The target was a phage protein of bacterial origin, or possibly one domain of it: MNYEKYNGWSNYATWRINLELFSDMDVTDYFDELPTTEMLEEYVENVVFDYAGHFGLVEDYARAFLNNVNYYEILEHIKENYEHDKATENEE

The starting design was a 90-residue minibinder: SLAAIAIRILAYIVLDALDQDPDLALDMAYELGRSLDEIREEAESEEEIEEYEEMNEIFRDVLEEMARYYRDNGNEEAAEEAEREVRERQ

Computed backbone of the complex, before any changes:
Amino acid sequence: MNYEKYNGWSNYATWRINLELFSDMDVTDYFDELPTTEMLEEYVENVVFDYAGHFGLVEDYARAFLNNVNYYEILEHIKENYEHDKATENEE
Amino acid sequence: SLAAIAIRILAYIVLDALDQDPDLALDMAYELGRSLDEIREEAESEEEIEEYEEMNEIFRDVLEEMARYYRDNGNEEAAEEAEREVRERQ
């Protein structure tokens, strides 16, 4: 269990996944609706394992790494950006 | 591209292992390299080859980062292995 924050996130895995997959994503373009944590997890797993999913050792460690990801925390950041973007869109 | 994002994530999973089991992290890097070699062998379209080249470039950069980590931590044997892999990739 990791009690210490990493760059403001619950742990390194959560920070890394948000950085690589979600920090530059325009959620209004990719998701028709606000995603659930299950949708985020499925998306991350699809991206990661499409390119490495048939290589057992790396796959095993990738699953252990991804088990540490706090998808609720990622979703909360997405919600904040989504609501801000929707509000800005309506003002224009 | 998604291919570049995927390989970057996998490579950083390898880098995350360095603190805990440096020998295993190097084994994982070798396995990822073999995965990339298989992807190149199976690539047929110009798009697939371009994706491979992008992934391989990212992987080389990660190997250099691993080598620096091993050197900074006094693990010269692992550093030399990572550097050899960088040289073997174009």

The site was a largely helical, hydrophobic face of the target. Tyr12, Arg16, Ile17, Glu20 and Leu21 formed one stretch of it, Val47 to Ala52 another, and Phe55 to Phe65 a third. The binder laid its first helix across this face, with Ile9 and Ile13 near the middle and Arg8 in a salt bridge with target Glu20. Its second helix brought Leu24, Met28 and Glu31 against the region of target Leu57, Val58 and Tyr61. Every structure and change in binding described here came from computer prediction, with no laboratory measurement behind it.

Round 1 changed binder leucine 10 to valine and glutamate 51 to aspartate, which was predicted to impair binding. Leu10 had rested on target Ala52, while Glu51, in the third helix, had only grazed target Tyr51. The edited binder could not be placed with confidence, so it was unclear what the shorter side chains did. The starting sequence remained the working design.

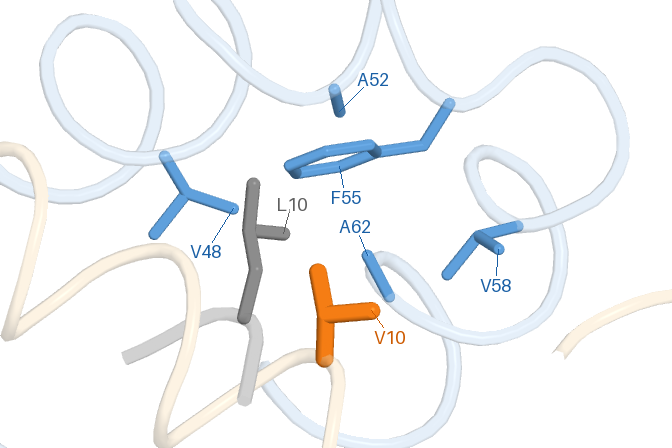
Leucine 10 to valine near target Ala52, Phe55 and Val58, with the old side chain in gray, the new one in orange and target residues in blue. Here and below, any dashes link polar atoms that lie close in one sampled model; the text follows the consensus of the predictions, so the two can differ.

In round 2, tyrosine 12 to alanine and glutamate 38 to arginine gave what was expected to be a stronger binder. Ala12 still met target Arg16, so that contact did not need a ring. Arg38 made no lasting contact, where the glutamate had brushed target His54 and Phe55. Binder Ala17 gained target Tyr61 and Met28 gained Val58, while Asp16 lost target Tyr12. Removing bulk may have let the helices settle closer, though neither edit was tested alone. Both entered the working design.

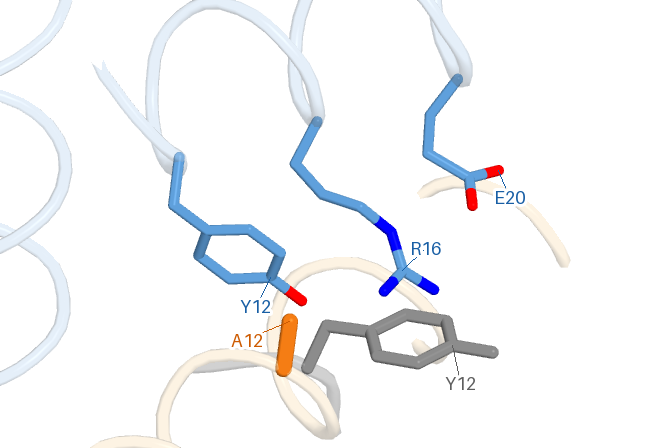
Binder tyrosine 12 to alanine, with target Tyr12, Arg16 and Glu20.

Round 3, arginine 8 to tyrosine with aspartate 27 to tryptophan, was predicted to be severely damaging. Arg8 had lain against the acidic target Glu20, and Asp27 at the fringe of target Leu57. No reliable arrangement of the complex emerged. Two charges had given way to large rings, but whether charge or bulk mattered could not be told, and the edits were dropped.

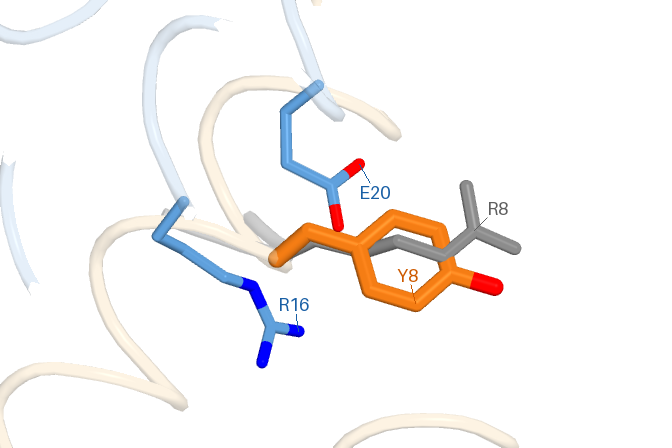
Arginine 8 to tyrosine, with target Arg16 and Glu20.

Leucine 2 to tyrosine and glutamate 31 to arginine ranked lower in round 4. Tyr2 kept the leucine's contact with target Val47 and added Tyr43. Glu31 had hydrogen-bonded to the backbone of target Leu57 and Val58, whereas Arg31 merely leaned on Val58. A carboxylate can accept hydrogen bonds from exposed backbone NH groups and arginine cannot, which may have contributed. Binder Ile5 also lost target Glu20, and Met28 lost Leu57. Neither edit was kept.

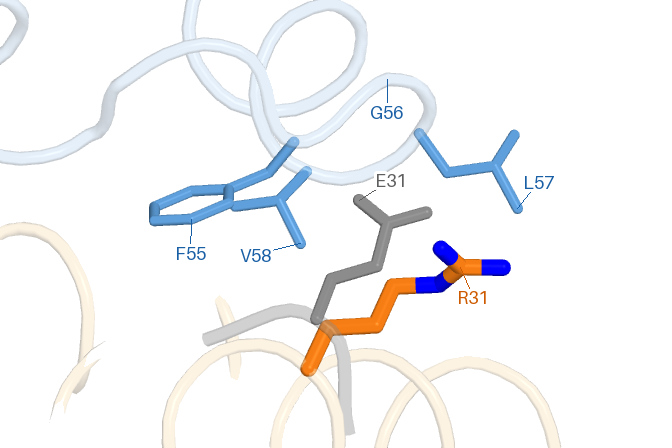
Glutamate 31 to arginine beside target Gly56, Leu57 and Val58.

Round 5 combined leucine 10 to alanine with glutamate 31 to proline and was predicted to be harmful. The binder shifted on the target: Ala10 now met Leu57 instead of Ala52, and Pro31, without the backbone hydrogen bonds, only skimmed Phe55. New contacts, including a hydrogen bond from binder Asp16 to target Tyr61, came as Ala3 lost target Tyr51 and Ala6 lost Val47. Less hydrophobic bulk and a proline in mid-helix were both plausible causes, and the pair was discarded.

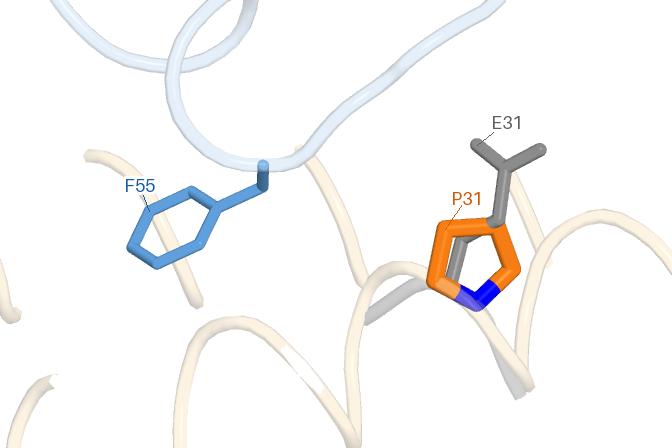
Glutamate 31 to proline near target Phe55, with the old binder laid onto the new pose.

Round 6 made arginine 8 to isoleucine and glutamate 31 to serine, and a weaker binder was expected. Ile8 still touched target Glu20 but had no charge to complement it. Ser31, apparently too short to bond to the target backbone, made only glancing contact with Phe55 and Val58, and binder Ala17 came away from target Tyr61. The working design was unchanged.

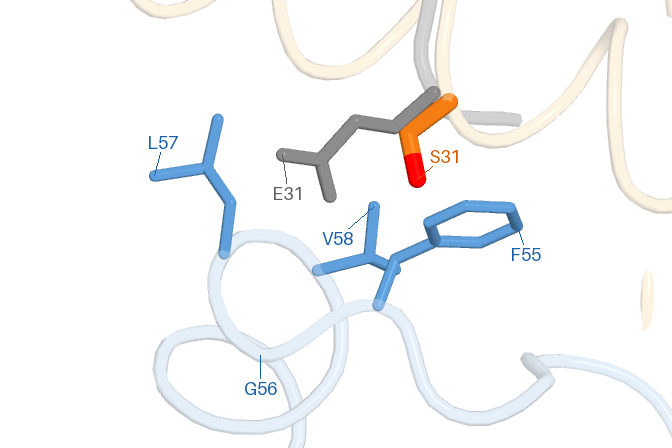
Glutamate 31 to serine, with target Phe55 through Val58.

In round 7, alanine 12 to histidine with glutamate 31 to alanine was predicted to be harmless, though no gain. Ala31 gave up the backbone hydrogen bonds and hardly reached target Val58. His12 kept the packing on target Arg16 and added a hydrogen bond to it, and binder Leu2 picked up target Tyr51. These gains may have offset the loss, or the glutamate may have mattered less than its contacts suggested. The edits were not adopted.

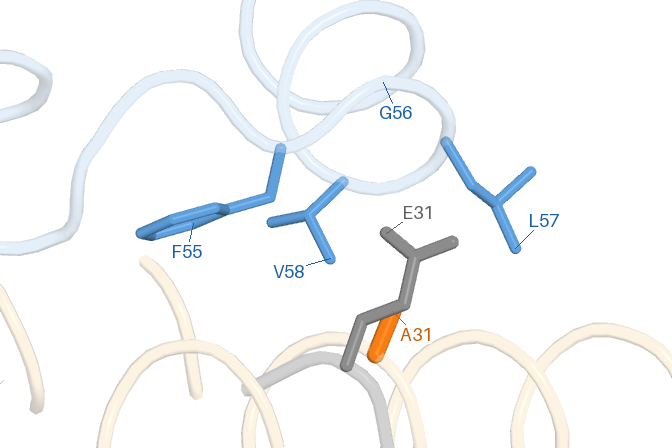
Glutamate 31 to alanine, with target Phe55 through Val58.

Leucine 10 to tyrosine and glutamate 31 to arginine, in round 8, were predicted to impair binding. Where the leucine had met only target Ala52, Tyr10 lay against Val48, Phe55, Val58 and Ala62 and hydrogen-bonded to the Val48 backbone. Arg31 again lacked the glutamate's hydrogen bonds, however, and binder Ala6 lost target Val47. Any benefit from the ring could not be separated from these losses, and both edits were set aside.

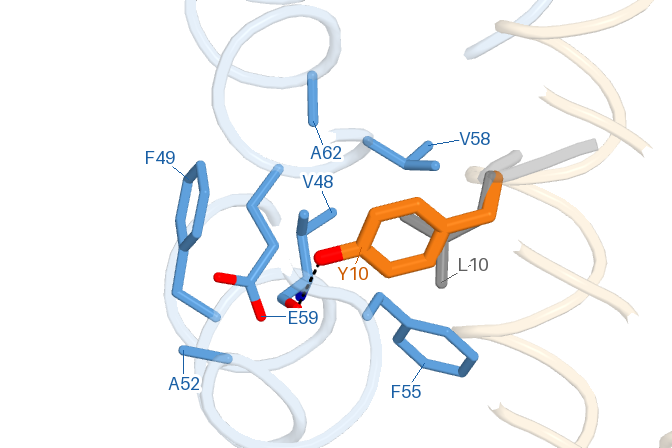
Leucine 10 to tyrosine among target Val48, Ala52, Phe55, Val58 and Ala62.

Round 9 tried alanine 6 to valine and isoleucine 39 to tyrosine, which ranked lower and were not kept. Ala6 had fitted against both target Val47 and Tyr51, but valine held only Tyr51. Position 39 went from grazing Tyr51 to lying on Phe55. Although binder Leu2 gained target Tyr51, Ala17 lost Tyr61, and Glu31 lost its hydrogen bond and packing with Leu57. Those distant losses suggested that added bulk had nudged the binder out of its seat.

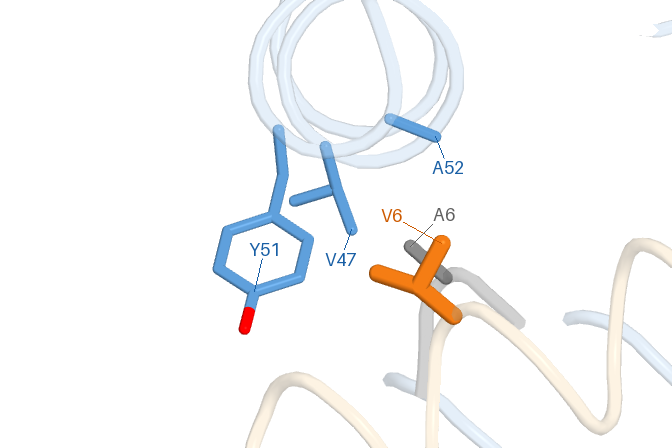
Alanine 6 to valine against target Val47, Tyr51 and Ala52.

In round 10, isoleucine 5 to alanine and leucine 24 to proline were predicted to be advantageous. Ala5 kept target Glu20 but let go of Leu21, and Pro24 retained only a trace of the leucine's contact with target Leu57 and Tyr61. The one gain was binder Leu32 against target Val58, so the contacts did not readily explain the result. Proline is often well accommodated in the first turn of a helix, where this one sat. Both edits were carried forward.

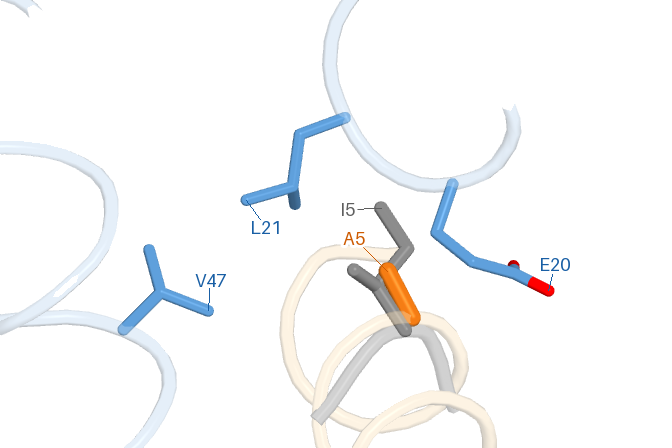
Isoleucine 5 to alanine, with target Glu20, Leu21 and Val47.

Round 11 changed leucine 10 to phenylalanine and alanine 17 to phenylalanine, and was predicted to be harmful. Leu10 had by then been touching target Tyr51 and Ala52; the ring kept Ala52 and spread toward Phe55, Gly56 and Leu57. Phe17 met target Tyr61, as the alanine had. Binder Ile7, Ile13 and Gln20's neighbour Asp16 gained contacts, but Glu31 lost its packing on target Leu57 and Val58 and its hydrogen bond to Val58. The rings may have crowded the second helix away, and they were not retained.

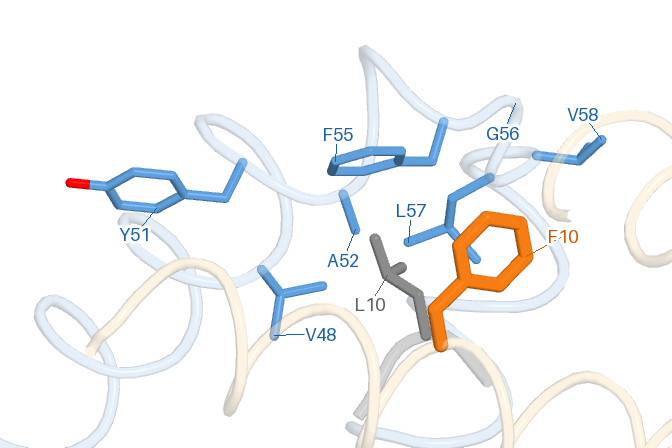
Leucine 10 to phenylalanine, with target Tyr51, Ala52, Phe55 and Leu57.

Aspartate 16 to glutamine and glutamine 20 to serine were predicted to improve binding in round 12. Asp16 had hovered at the edge of target Tyr12 and Phe65, whereas Gln16 settled against Phe65. A longer, uncharged side chain plausibly suited an aromatic neighbour better, and glutamine also favors helices more than aspartate does. Position 20 had no stable target contact before or after, though an indirect effect remained possible. The pair joined the working design.

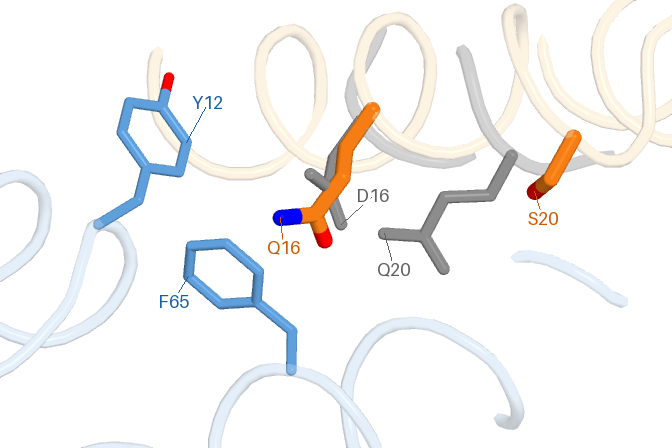
Aspartate 16 to glutamine and glutamine 20 to serine, with target Tyr12 and Phe65.

Round 13, isoleucine 9 to glutamine with leucine 10 to isoleucine, ranked far lower. Ile9 had been seated among target Ile17, Glu20, Leu21 and Val48, with Leu10 on Tyr51 and Ala52, and the edited complex had no trustworthy structure. A polar amide in that mostly hydrophobic hollow was a likely cause, though the branched isoleucine at 10 may have shared the blame. Both edits were dropped.

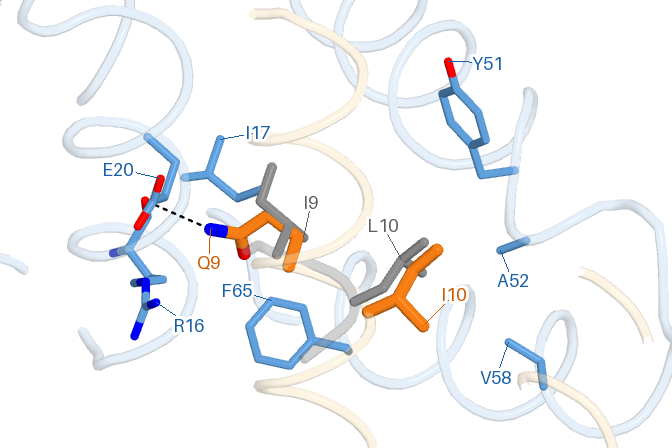
Isoleucine 9 to glutamine and leucine 10 to isoleucine, with target Ile17, Glu20, Tyr51 and Ala52.

In round 14, aspartate 21 to threonine and glutamate 31 to aspartate gave an expected weaker binder. Asp21, in the loop between the first two helices, had been hydrogen-bonding to target Tyr61, and threonine preserved that bond. Asp31 touched target Phe55 and Val58 but lost Gly56, Leu57 and both backbone hydrogen bonds. The same charge on a side chain one carbon shorter apparently could not reach. The working design stood.

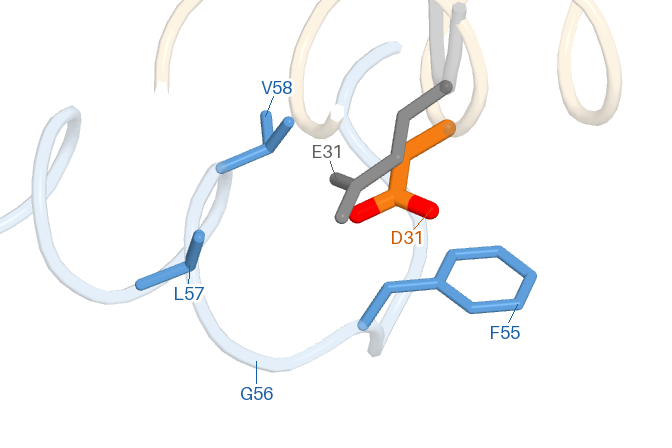
Glutamate 31 to aspartate, with target Phe55 through Val58.

Round 15 paired aspartate 21 to histidine with glutamate 31 to aspartate, and this was predicted to be damaging. His21 lost the hydrogen bond and only brushed target Tyr61, while Asp31 kept just Val58. Since the design ranked lower with or without the Tyr61 bond, the shared aspartate was the simpler suspect, though it was never tried alone. Neither edit was kept.

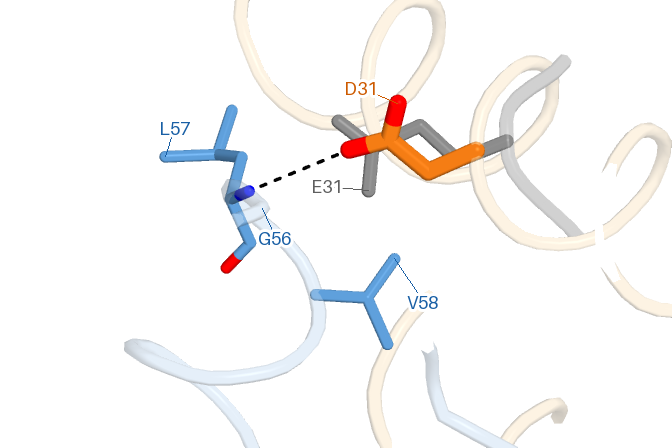
Glutamate 31 to aspartate beside target Gly56, Leu57 and Val58.

Isoleucine 13 to valine and valine 14 to isoleucine were predicted to be helpful in round 16. Val13 held the same partners as the isoleucine, target Tyr61, Ala62 and Phe65, and position 14 stayed off the target. The contacts therefore gave no explanation, although a snugger fit at 13 or better packing within the binder was conceivable. Both edits passed into the working design.

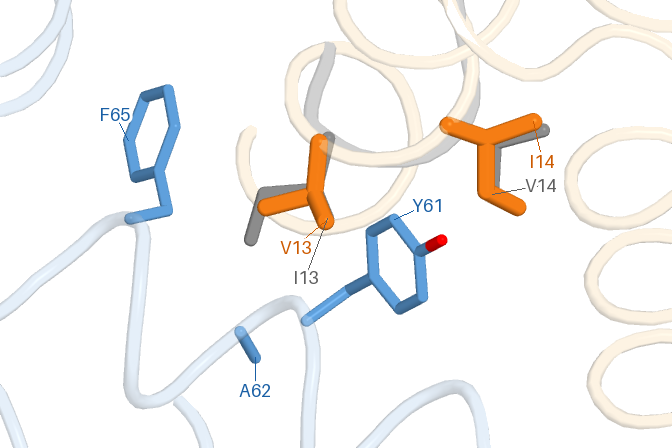
Isoleucine 13 to valine and valine 14 to isoleucine, with target Tyr61, Ala62 and Phe65.

Round 17 made glutamate 31 to arginine and serine 35 to valine, which ranked lower. Arg31 once more exchanged the backbone hydrogen bonds for simple contact with target Val58. Val35 came just within reach of target Tyr51, where the serine had held no lasting contact, and binder Leu10 lost target Val48. With a third partner edit, arginine again appeared a poor match for this backbone, and the pair was left out.

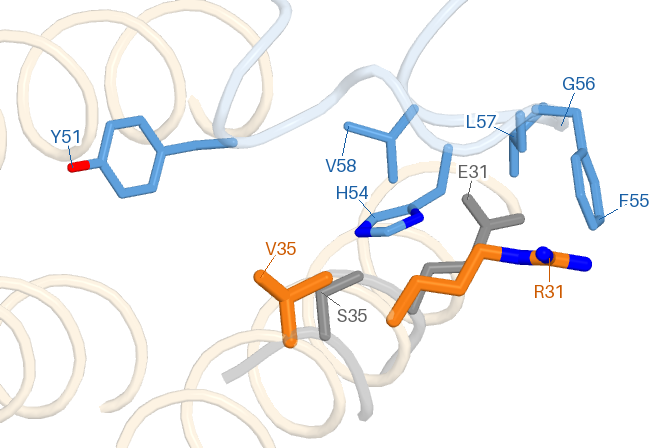
Glutamate 31 to arginine and serine 35 to valine, with target Tyr51, Phe55, Leu57 and Val58.

In round 18, leucine 2 to valine and arginine 8 to leucine were predicted to impair binding. Leu2 had spanned target Val47 and Tyr51, but the shorter valine reached only Val47. Leu8 stayed against target Glu20 without the complementary charge, and binder Asp21 lost its hydrogen bond to target Tyr61. Either edit could have been responsible, and neither was adopted.

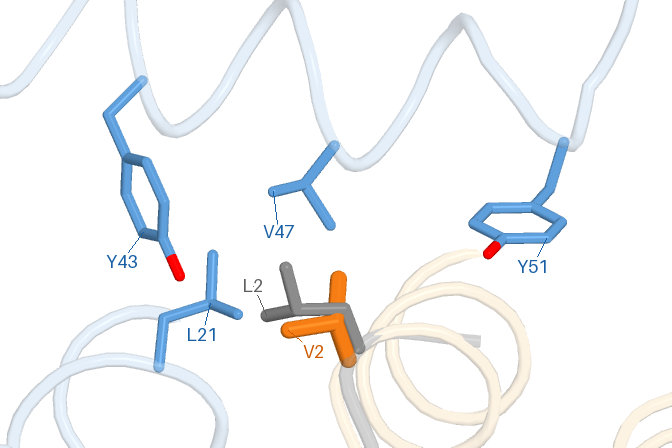
Leucine 2 to valine, with target Tyr43, Val47 and Tyr51.

Round 19, alanine 4 to valine with serine 35 to isoleucine, was predicted to be tolerated, ranking about level with the working design. Position 4 remained away from the target. Ile35 gained a contact with target Phe55 that the serine had lacked, but binder Ala5 lost target Glu20 and Leu10 lost Val48. The gain and losses may have cancelled, and the edits were not carried forward.

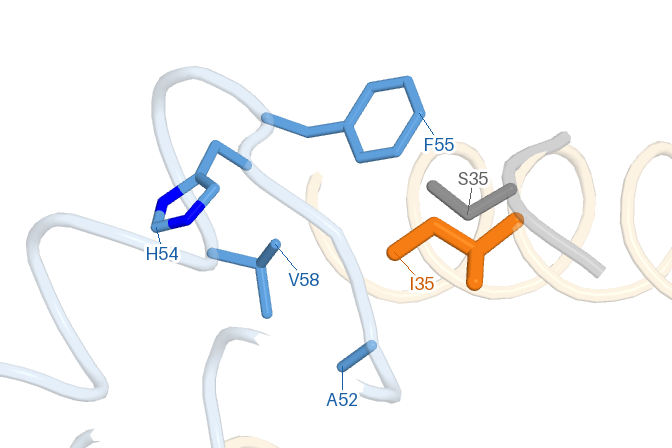
Serine 35 to isoleucine, with target Ala52, His54, Phe55 and Val58.

The best design was thus the one from round 16, which ranked far higher than the start and had a confidently predicted interface. It carried Ala5, Ala12, Val13, Ile14, Gln16, Ser20, Pro24 and Arg38: SLAAAAIRILAAVILQALDSDPDPALDMAYELGRSLDRIREEAESEEEIEEYEEMNEIFRDVLEEMARYYRDNGNEEAAEEAEREVRERQ

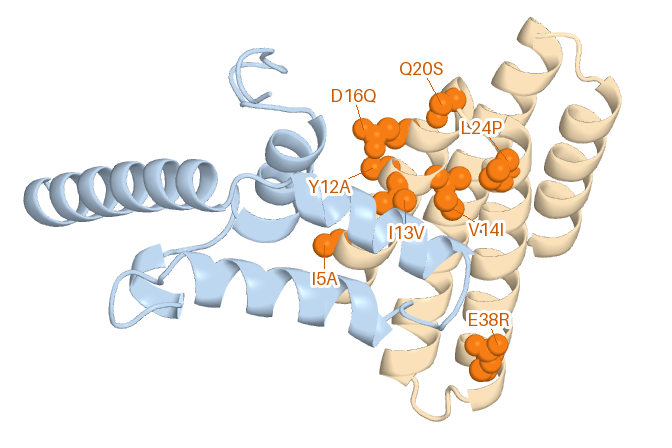
The final complex, with the target in pale blue, the binder in pale orange and side chains that differ from the start as orange spheres.

Since edits always came in pairs, the preferences at single positions remained inferences. The predictions favored a first helix with compact aliphatic side chains down its middle: Ile9 among target Ile17, Leu21 and Val48, Leu10 on Val48 and Ala52, and Val13 on Tyr61, Ala62 and Phe65. Around these they favored Leu2 and a small Ala6 against target Val47 and Tyr51, alanine at 5 and 12, Arg8 beside target Glu20, and a neutral Gln16 on Phe65. Beyond that helix, Asp21 bonded to target Tyr61, Met28 covered Leu57, Val58 and Tyr61, and Glu31 supplied the length and hydrogen-bond acceptors to reach the backbone of Leu57 and Val58. Every design that replaced this glutamate ranked lower, except the one combining Ala31 with His12.

The predictions disfavored designs with a polar residue at 9, an uncharged one at 8, more bulk at 6 or 17, or any of the smaller, branched or aromatic substitutes tried for Leu10. Larger side chains often added contacts without raising the rank, while each predicted improvement included making at least one side chain smaller and left the hydrophobic center and Glu31 in place.